# Refining a minibinder against a Pseudomonas colicin immunity protein

The target is a colicin immunity protein from Pseudomonas.

Target sequence: MPESTNHLFAYVRKISDFRPDVTAIVLFNLKVEDDYRVYLEIRFKDYGKLQIEGDHLMLGLDEALESAKFEYGILPIDWRVMSEAEIQRIPFFVGGTSV

Starting binder: NKREEVRAYVQDGIFVYKEDGALILEAEDGNEYEIGSLEDFKDLLLETSDHFKGIPPDLFDKIAKALYEHIVNFFNQ

Here is the predicted structure of the unmutated complex.
Amino acid sequence: MPESTNHLFAYVRKISDFRPDVTAIVLFNLKVEDDYRVYLEIRFKDYGKLQIEGDHLMLGLDEALESAKFEYGILPIDWRVMSEAEIQRIPFFVGGTSV
Amino acid sequence: NKREEVRAYVQDGIFVYKEDGALILEAEDGNEYEIGSLEDFKDLLLETSDHFKGIPPDLFDKIAKALYEHIVNFFNQ
């Protein structure tokens, strides 16, 4: 079970008609209050090359998960927790170089 | 890129970077704005993004503060 305090990663299960280049999703967790977090959805064309398609600020975990399921077929089992070390090694979602 | 910029993503291609000691917001259209305070940041989010205009004001204030603090802390590391 993904916890609401974690950064999350998933590969898409289906090609989106709307965003056909997206192959992976990161949900970057940002604490707003003790009981409230928002999630920056970062969409990747190619995660291995750290190639970003775009981003969107999701106002809650339920919204982010529902959007990912609807658009990309991503199921709860597909999400994995990212370590802080993994987050720090990806320069483009909190402080990456220009692409 | 000569600046070797590090940037913080905000929403839909809006991002913040640091230049000459100042925080700069770049909007989706490429326009750039200096951020001098949390209140400047809030005004800029509402000016440059319809997404933030749709958020109830009290919630918006909390989200904007969290984003601003995250960005400031990121660039002070």

Every structure and binding outcome described here comes from computation rather than experiment.

## Trial 1: A8->Y and Y9->R

The binder is changed by A8->Y and Y9->R, and what follows is a predicted gain in binding. Both sit in its first strand. R9 keeps the tyrosine's contacts with target I52, D55 and F92, reaches target L40, and adds a salt bridge to D55 and a backbone hydrogen bond to F92. Y8 meets target F93, where alanine had no steady partner. Pairing opposite charges plausibly helps, though either change could contribute. Both enter the working design.

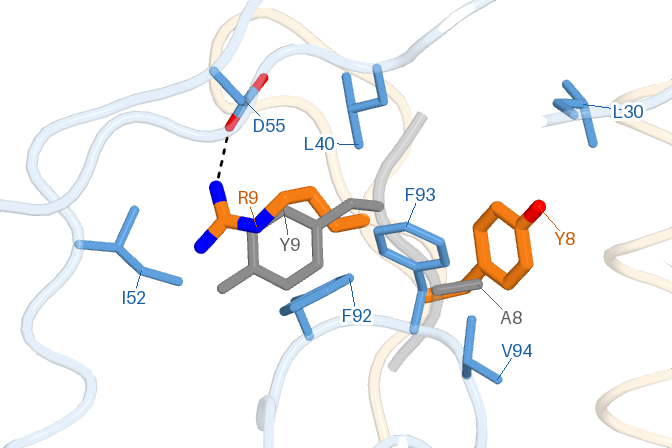
Y9->R and A8->Y, with old side chains in gray, new ones in orange, and target residues including D55, F92 and F93 in blue. Each close-up shows one of several predicted models, with close polar atoms joined by dashes; only those that persist from model to model count as bonds in the text.

## Trial 2: E4->M and D12->N

Assuming the binder acquires E4->M and D12->N, the complex is expected to be less stable. Loop position 4, previously free, now only grazes target T97. N12 removes a negative charge beside target D55, which looks attractive, but gives up the aspartate's hydrogen bond and packing with target H56. That loss may outweigh the relief from repulsion. Neither change is kept.

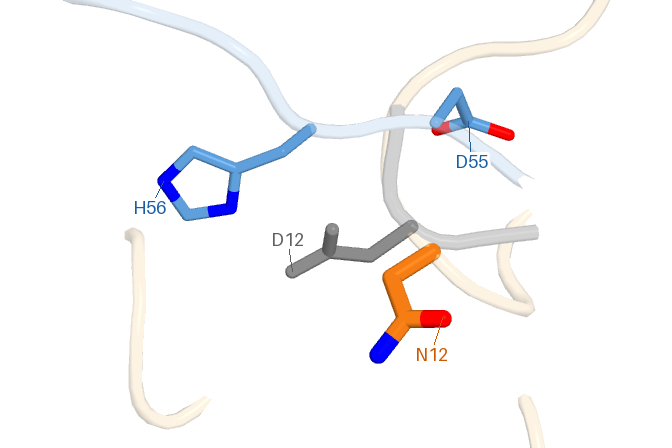
D12->N beside target D55 and H56.

## Trial 3: H51->A and L59->A

Provided H51->A and L59->A are present, the binder's predicted hold loosens greatly. In the working design, H51 of the second helix rests against target H56 and hydrogen bonds to the backbone of target L57, while binder L59 in the third helix meets target Y36. Alanine is probably too short for either job, but the variant cannot be placed reliably on the target, and it is dropped.

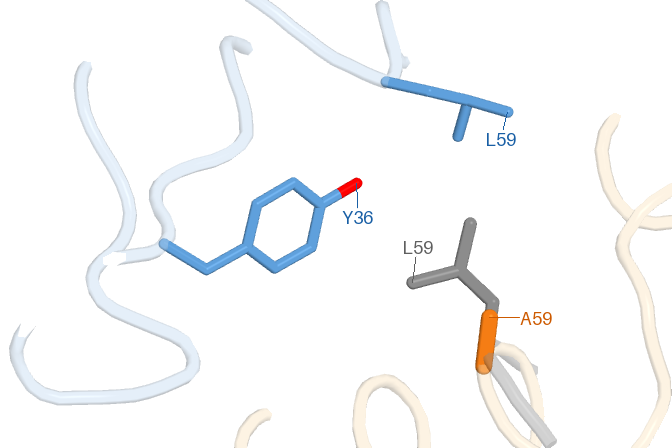
Binder L59->A near target Y36 and L59, with the variant laid onto the earlier design's pose.

## Trial 4: R3->L and H51->S

With R3->L and H51->S, predicted binding is impaired. L3 merely brushes target G96 from a previously unengaged loop position. S51 hardly reaches target H56 and loses the hydrogen bond to target L57. Binder F52 and L67 also come away from target L57 and L30, respectively, suggesting that a small residue at 51 weakens the wider fit. The working design stands.

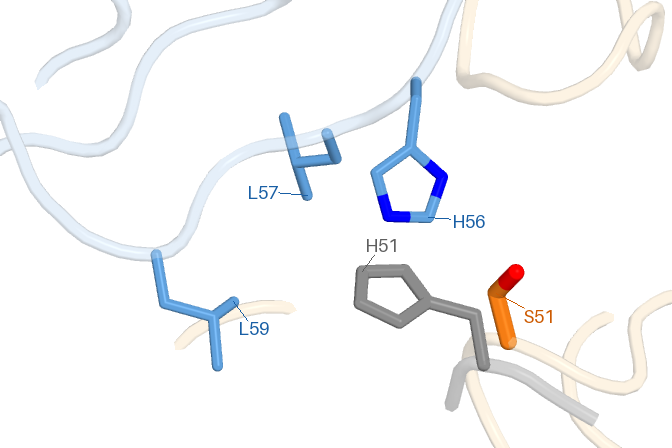
H51->S near target H56, L57 and L59.

## Trial 5: R9->F and H51->F

If the binder takes on R9->F and H51->F, the modelled complex is far less stable. F9 still touches target I52 and D55, but loses the salt bridge and the contacts with target L40 and F92. F51 lies against target L57 without the hydrogen bond, and leaves target H56. Both positions seem to need polar groups that phenylalanine lacks. The pair is discarded.

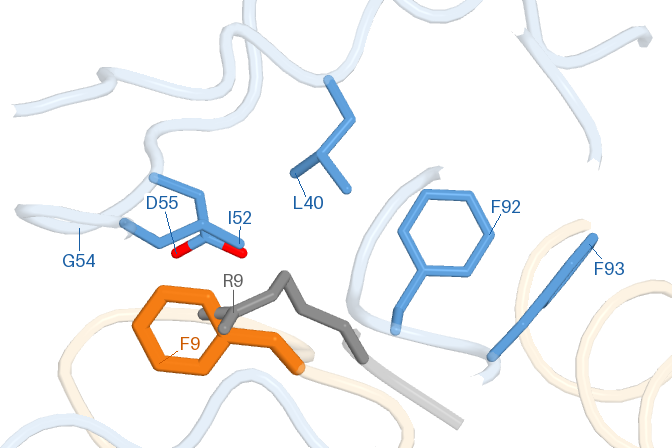
R9->F among target L40, I52, D55 and F92.

## Trial 6: R9->F and H70->R

When R9->F and H70->R are present, the binder's grip is predicted to slacken sharply. No dependable structure emerges, so only the old contacts offer clues. Phenylalanine cannot keep the salt bridge to target D55, and arginine puts a charge where H70, in the third helix, lay against the nonpolar target L30. Either could hurt, and neither is kept.

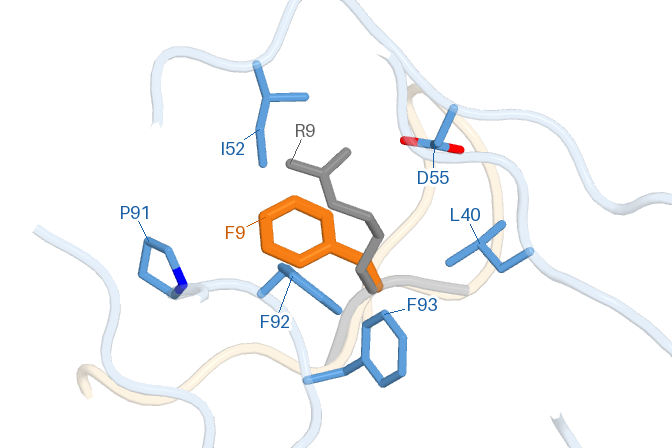
R9->F near target I52, D55 and F92, with the variant overlaid on the earlier design's pose.

## Trial 7: L59->A and K62->E

The binder receives L59->A and K62->E, and computed binding suffers badly. In the working design, these third-helix residues pack against target Y36 and form a salt bridge with target E33, respectively. The variant's placement is uncertain, but alanine likely shrinks the first contact, while glutamate would turn the second from attraction to repulsion. Both are set aside.

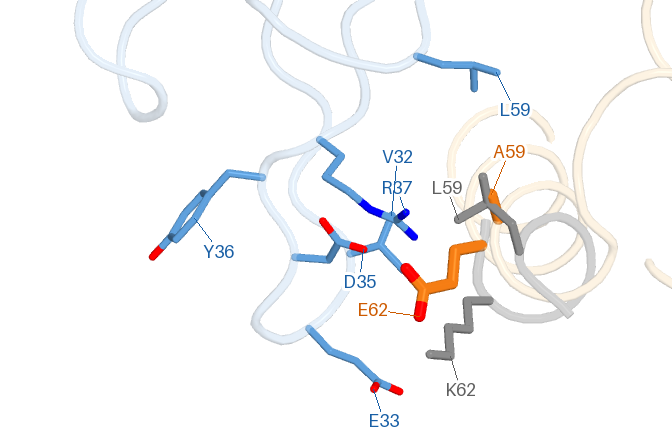
Binder K62->E and L59->A near target V32, E33, D35 and Y36.

## Trial 8: E5->N and D12->N

Should the binder acquire E5->N and D12->N, the complex is predicted to be much less stable. Loop position 5 only trades a faint contact with target G96 for one with T97. N12 again keeps its backbone hydrogen bond to target D55 but loses target H56, strengthening the case for aspartate. Binder V6, R7 and F15 gain packing against target F93, so the contacts do not explain why this drop exceeds that of trial 2. Neither change is adopted.

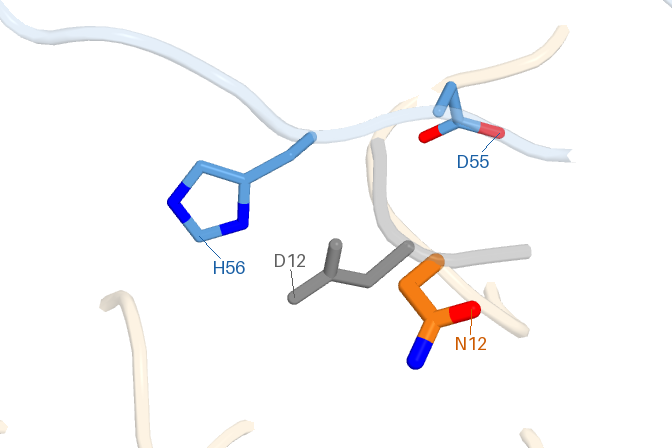
D12->N with target D55 and H56.

## Trial 9: Q11->N and H51->Y

Provided Q11->N and H51->Y are present, the binder's hold is expected to tighten. N11, in the first strand, preserves glutamine's packing and hydrogen bond to target L57 with a shorter side chain. Y51 keeps histidine's contacts, including the hydrogen bond to the target L57 backbone, and extends to target L59. Elsewhere, binder I63 gains target Y36 while binder L67 loses target L30.

A longer aromatic side chain that still hydrogen bonds may suit this exposed backbone and its flanking leucines, although N11 could share the credit. Both changes join the working design.

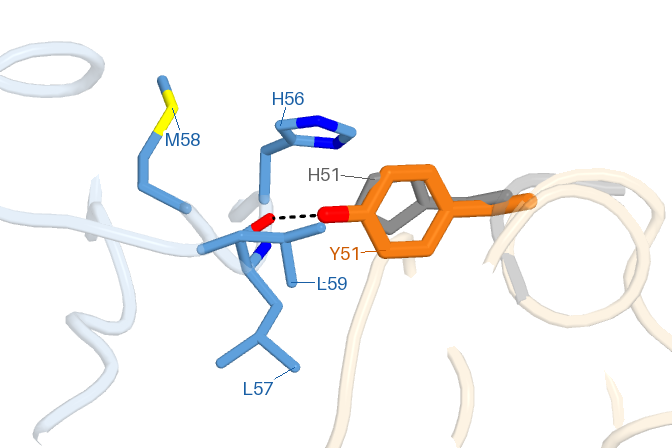
H51->Y alongside target H56, L57, M58 and L59.

## Trial 10: R9->F and F74->Y

The changes are R9->F and F74->Y, and the predicted result is weaker binding. F9 retains packing with target I52, D55 and F92, but forfeits the salt bridge and target L40. Position 74, in the third helix, shifts from target F93 to F92. Binder D12 gains contacts with target D55 and H56, apparently too little to compensate. The working design stays as it is.

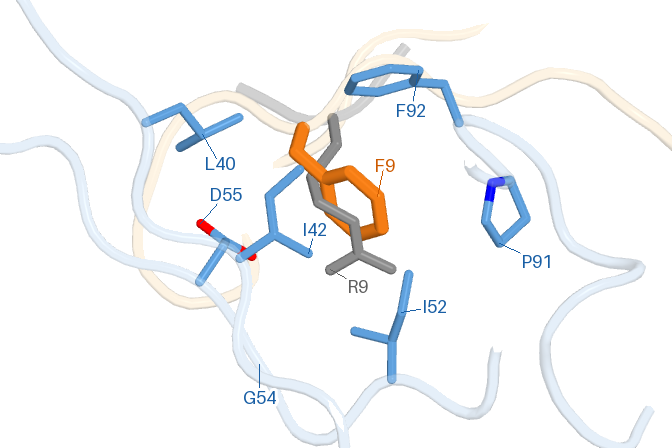
R9->F surrounded by target L40, I52, D55 and F92.

## Trial 11: N11->M and G13->R

Assuming N11->M and G13->R are introduced, the computed complex is far less stable. Methionine cannot reproduce the amide's hydrogen bond to the target L57 backbone. G13 only skims target D55, and although arginine might seem a good partner for that acid, the loop may need glycine's flexibility. Without a trustworthy structure, both explanations remain guesses. The pair is dropped.

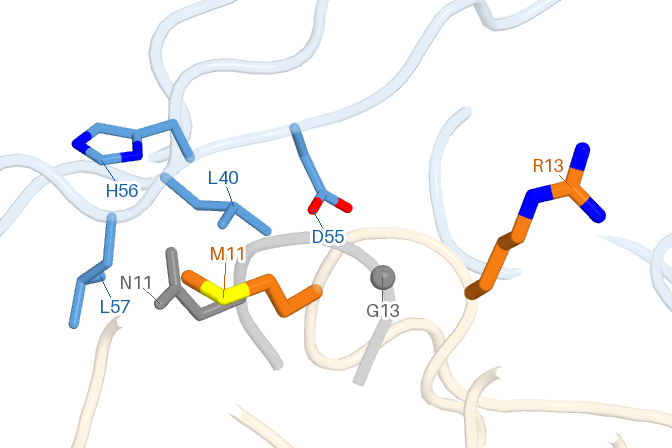
N11->M and G13->R near target D55, H56 and L57.

## Trial 12: A66->L and F74->N

With A66->L and F74->N in place, the predicted hold loosens severely. In the working design's third helix, A66 fits against target V32 and F74 against target F93. Leucine may crowd the first site, while asparagine removes an aromatic surface from the second. The variant's position is too uncertain to confirm either idea, and it is not carried forward.

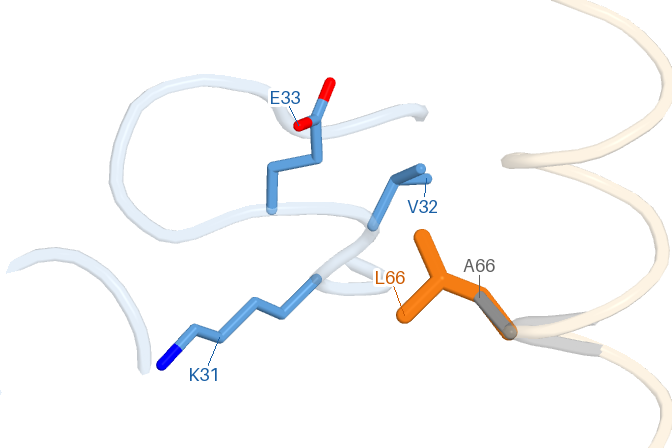
A66->L near target K31, V32 and E33, with the variant superimposed on the earlier design's pose.

## Trial 13: V6->Y and Y8->H

The binder is changed by V6->Y and Y8->H, and predicted binding is enhanced. Beforehand, loop residue V6 touches target F93 and V94, and strand residue Y8 touches target F92. Neither replacement makes a lasting contact, though binder L67 returns to target L30. The local contacts do not explain the gain; perhaps the third helix seats better. Both changes pass into the working design.

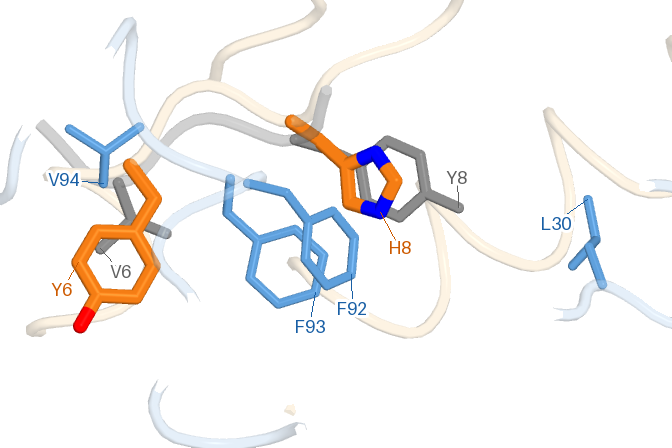
V6->Y and Y8->H with target L30, F92, F93 and V94.

## Trial 14: Y51->V and I55->W

If the binder acquires Y51->V and I55->W, the complex is expected to be much less stable. Valine lacks both the reach that lets Y51 span target H56, L57 and L59 and the hydroxyl for a hydrogen bond. Tryptophan may be too bulky where loop residue I55 meets target L59. No convincing bound arrangement is found, and neither change is kept.

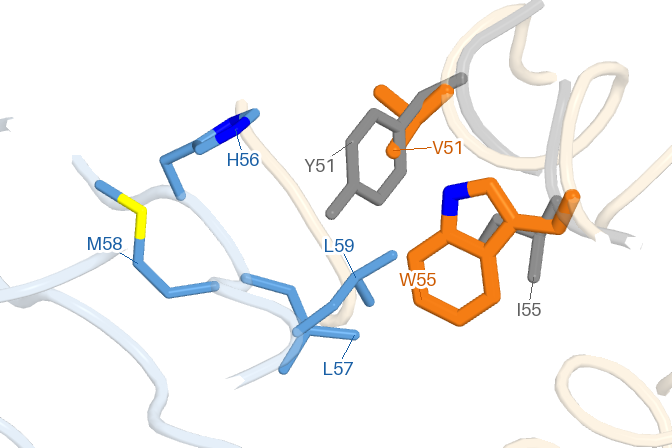
Y51->V and I55->W near target H56, L57 and L59, with the variant laid onto the earlier design's pose.

## Trial 15: Y6->F and R7->K

Provided Y6->F and R7->K are present, the binder's modelled hold stays about the same. F6 brushes target V94, where tyrosine had no stable partner. K7 replaces glancing contacts with target V94 and G95 by a backbone hydrogen bond to G95. This loop seems tolerant of conservative changes, and the working design keeps Y6 and R7.

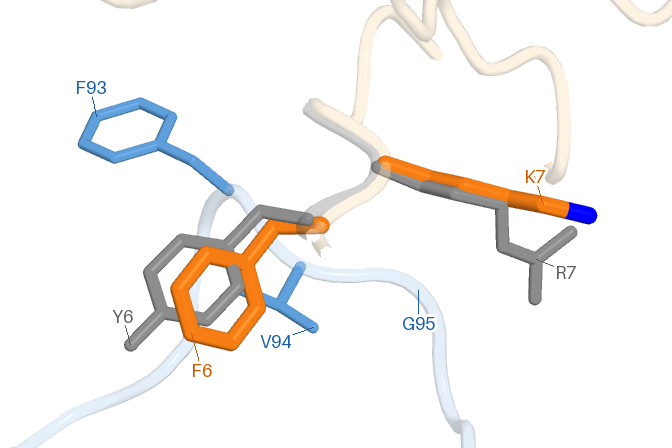
R7->K and Y6->F beside target F93, V94 and G95.

## Trial 16: R9->F and N11->A

The binder takes R9->F and N11->A, and a large loss of predicted binding follows. Together they remove the first strand's charged partner for target D55 and the amide that bonds to the target L57 backbone. Losing both polar anchors may be why the binder finds no well-defined position. The changes are discarded.

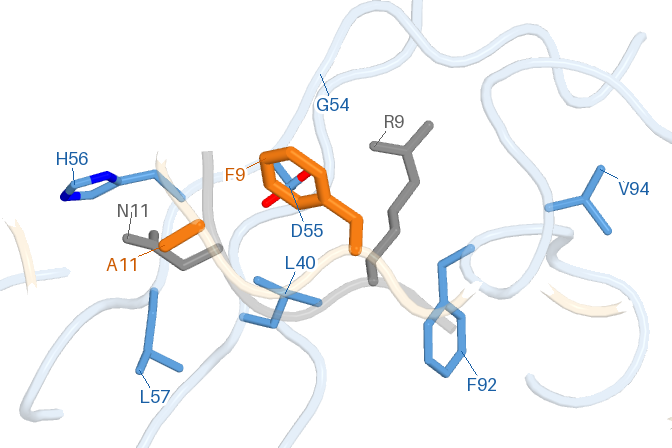
R9->F and N11->A near target D55, H56 and L57, with the variant overlaid on the earlier design's pose.

## Trial 17: H8->F and F74->Y

Assuming the binder acquires H8->F and F74->Y, the complex is predicted to be less stable. Neither position steadily touches the target in the working design. F8 now meets target F92 and F93, and Y74 meets target F93. However, binder R9, Y51 and I63 lose their packing against target D55, L59 and Y36, respectively. The new aromatic contacts may come at the expense of the central ones. Neither change is retained.

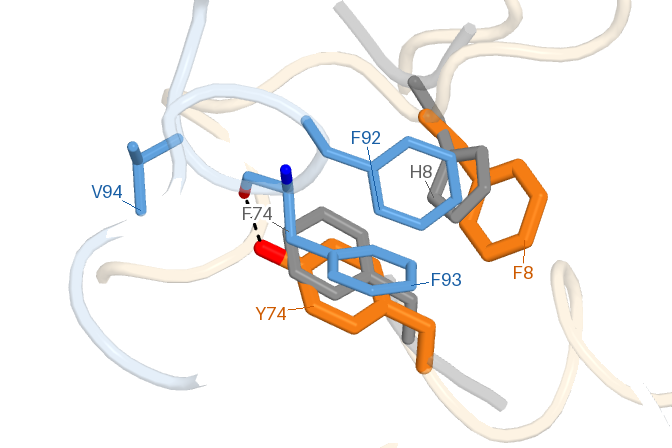
H8->F and F74->Y near target F92, F93 and V94.

## The resulting design

The best design is the one from trial 13. It differs from the start by V6->Y, A8->H, Y9->R, Q11->N and H51->Y, and is predicted to bind far better, with a confidently modelled interface.

Final binder: NKREEYRHRVNDGIFVYKEDGALILEAEDGNEYEIGSLEDFKDLLLETSDYFKGIPPDLFDKIAKALYEHIVNFFNQ

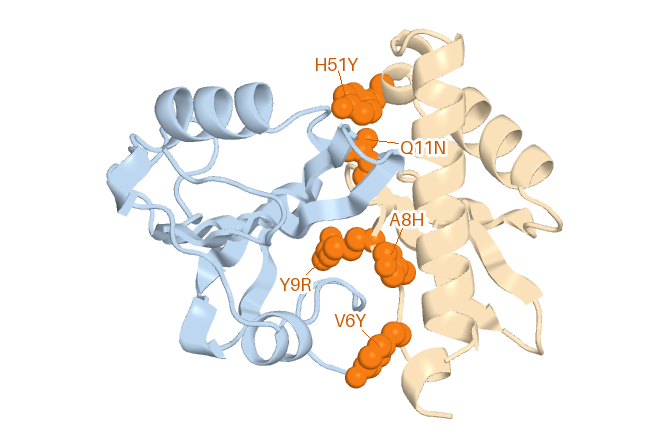
The whole final complex, with the target in pale blue, the binder in pale orange, and side chains that differ from the start as orange spheres.

## What this target wants from a binder

Because every change came with a partner, preferences at single positions are inferences. Along target D55, H56 and L57, the predictions favor matched polar groups: arginine at binder position 9 for the salt bridge, an amide at 11 for the L57 backbone, and aspartate at 12 for H56. At binder position 51 they favor a ring that can also hydrogen bond, with tyrosine in the best design.

Beside these anchors, they favor keeping a close nonpolar fit. Binder F52 and I55 cover target L57 and L59. Binder L59, I63, A66, L67 and H70 lie across target F28, L30, V32, Y36 and V38, while the positive charge of binder K62 pairs with target E33.

The predictions argue against phenylalanine at binder position 9, asparagine at 12, nonpolar residues at 11, and small or purely nonpolar residues at 51. With less structural support, they also discourage shrinking 59, reversing the charge at 62, placing arginine at 70, or adding bulk at 13, 55 or 66. Extra packing around target F92 and F93 brings no consistent predicted benefit, so preserving the central contacts comes first.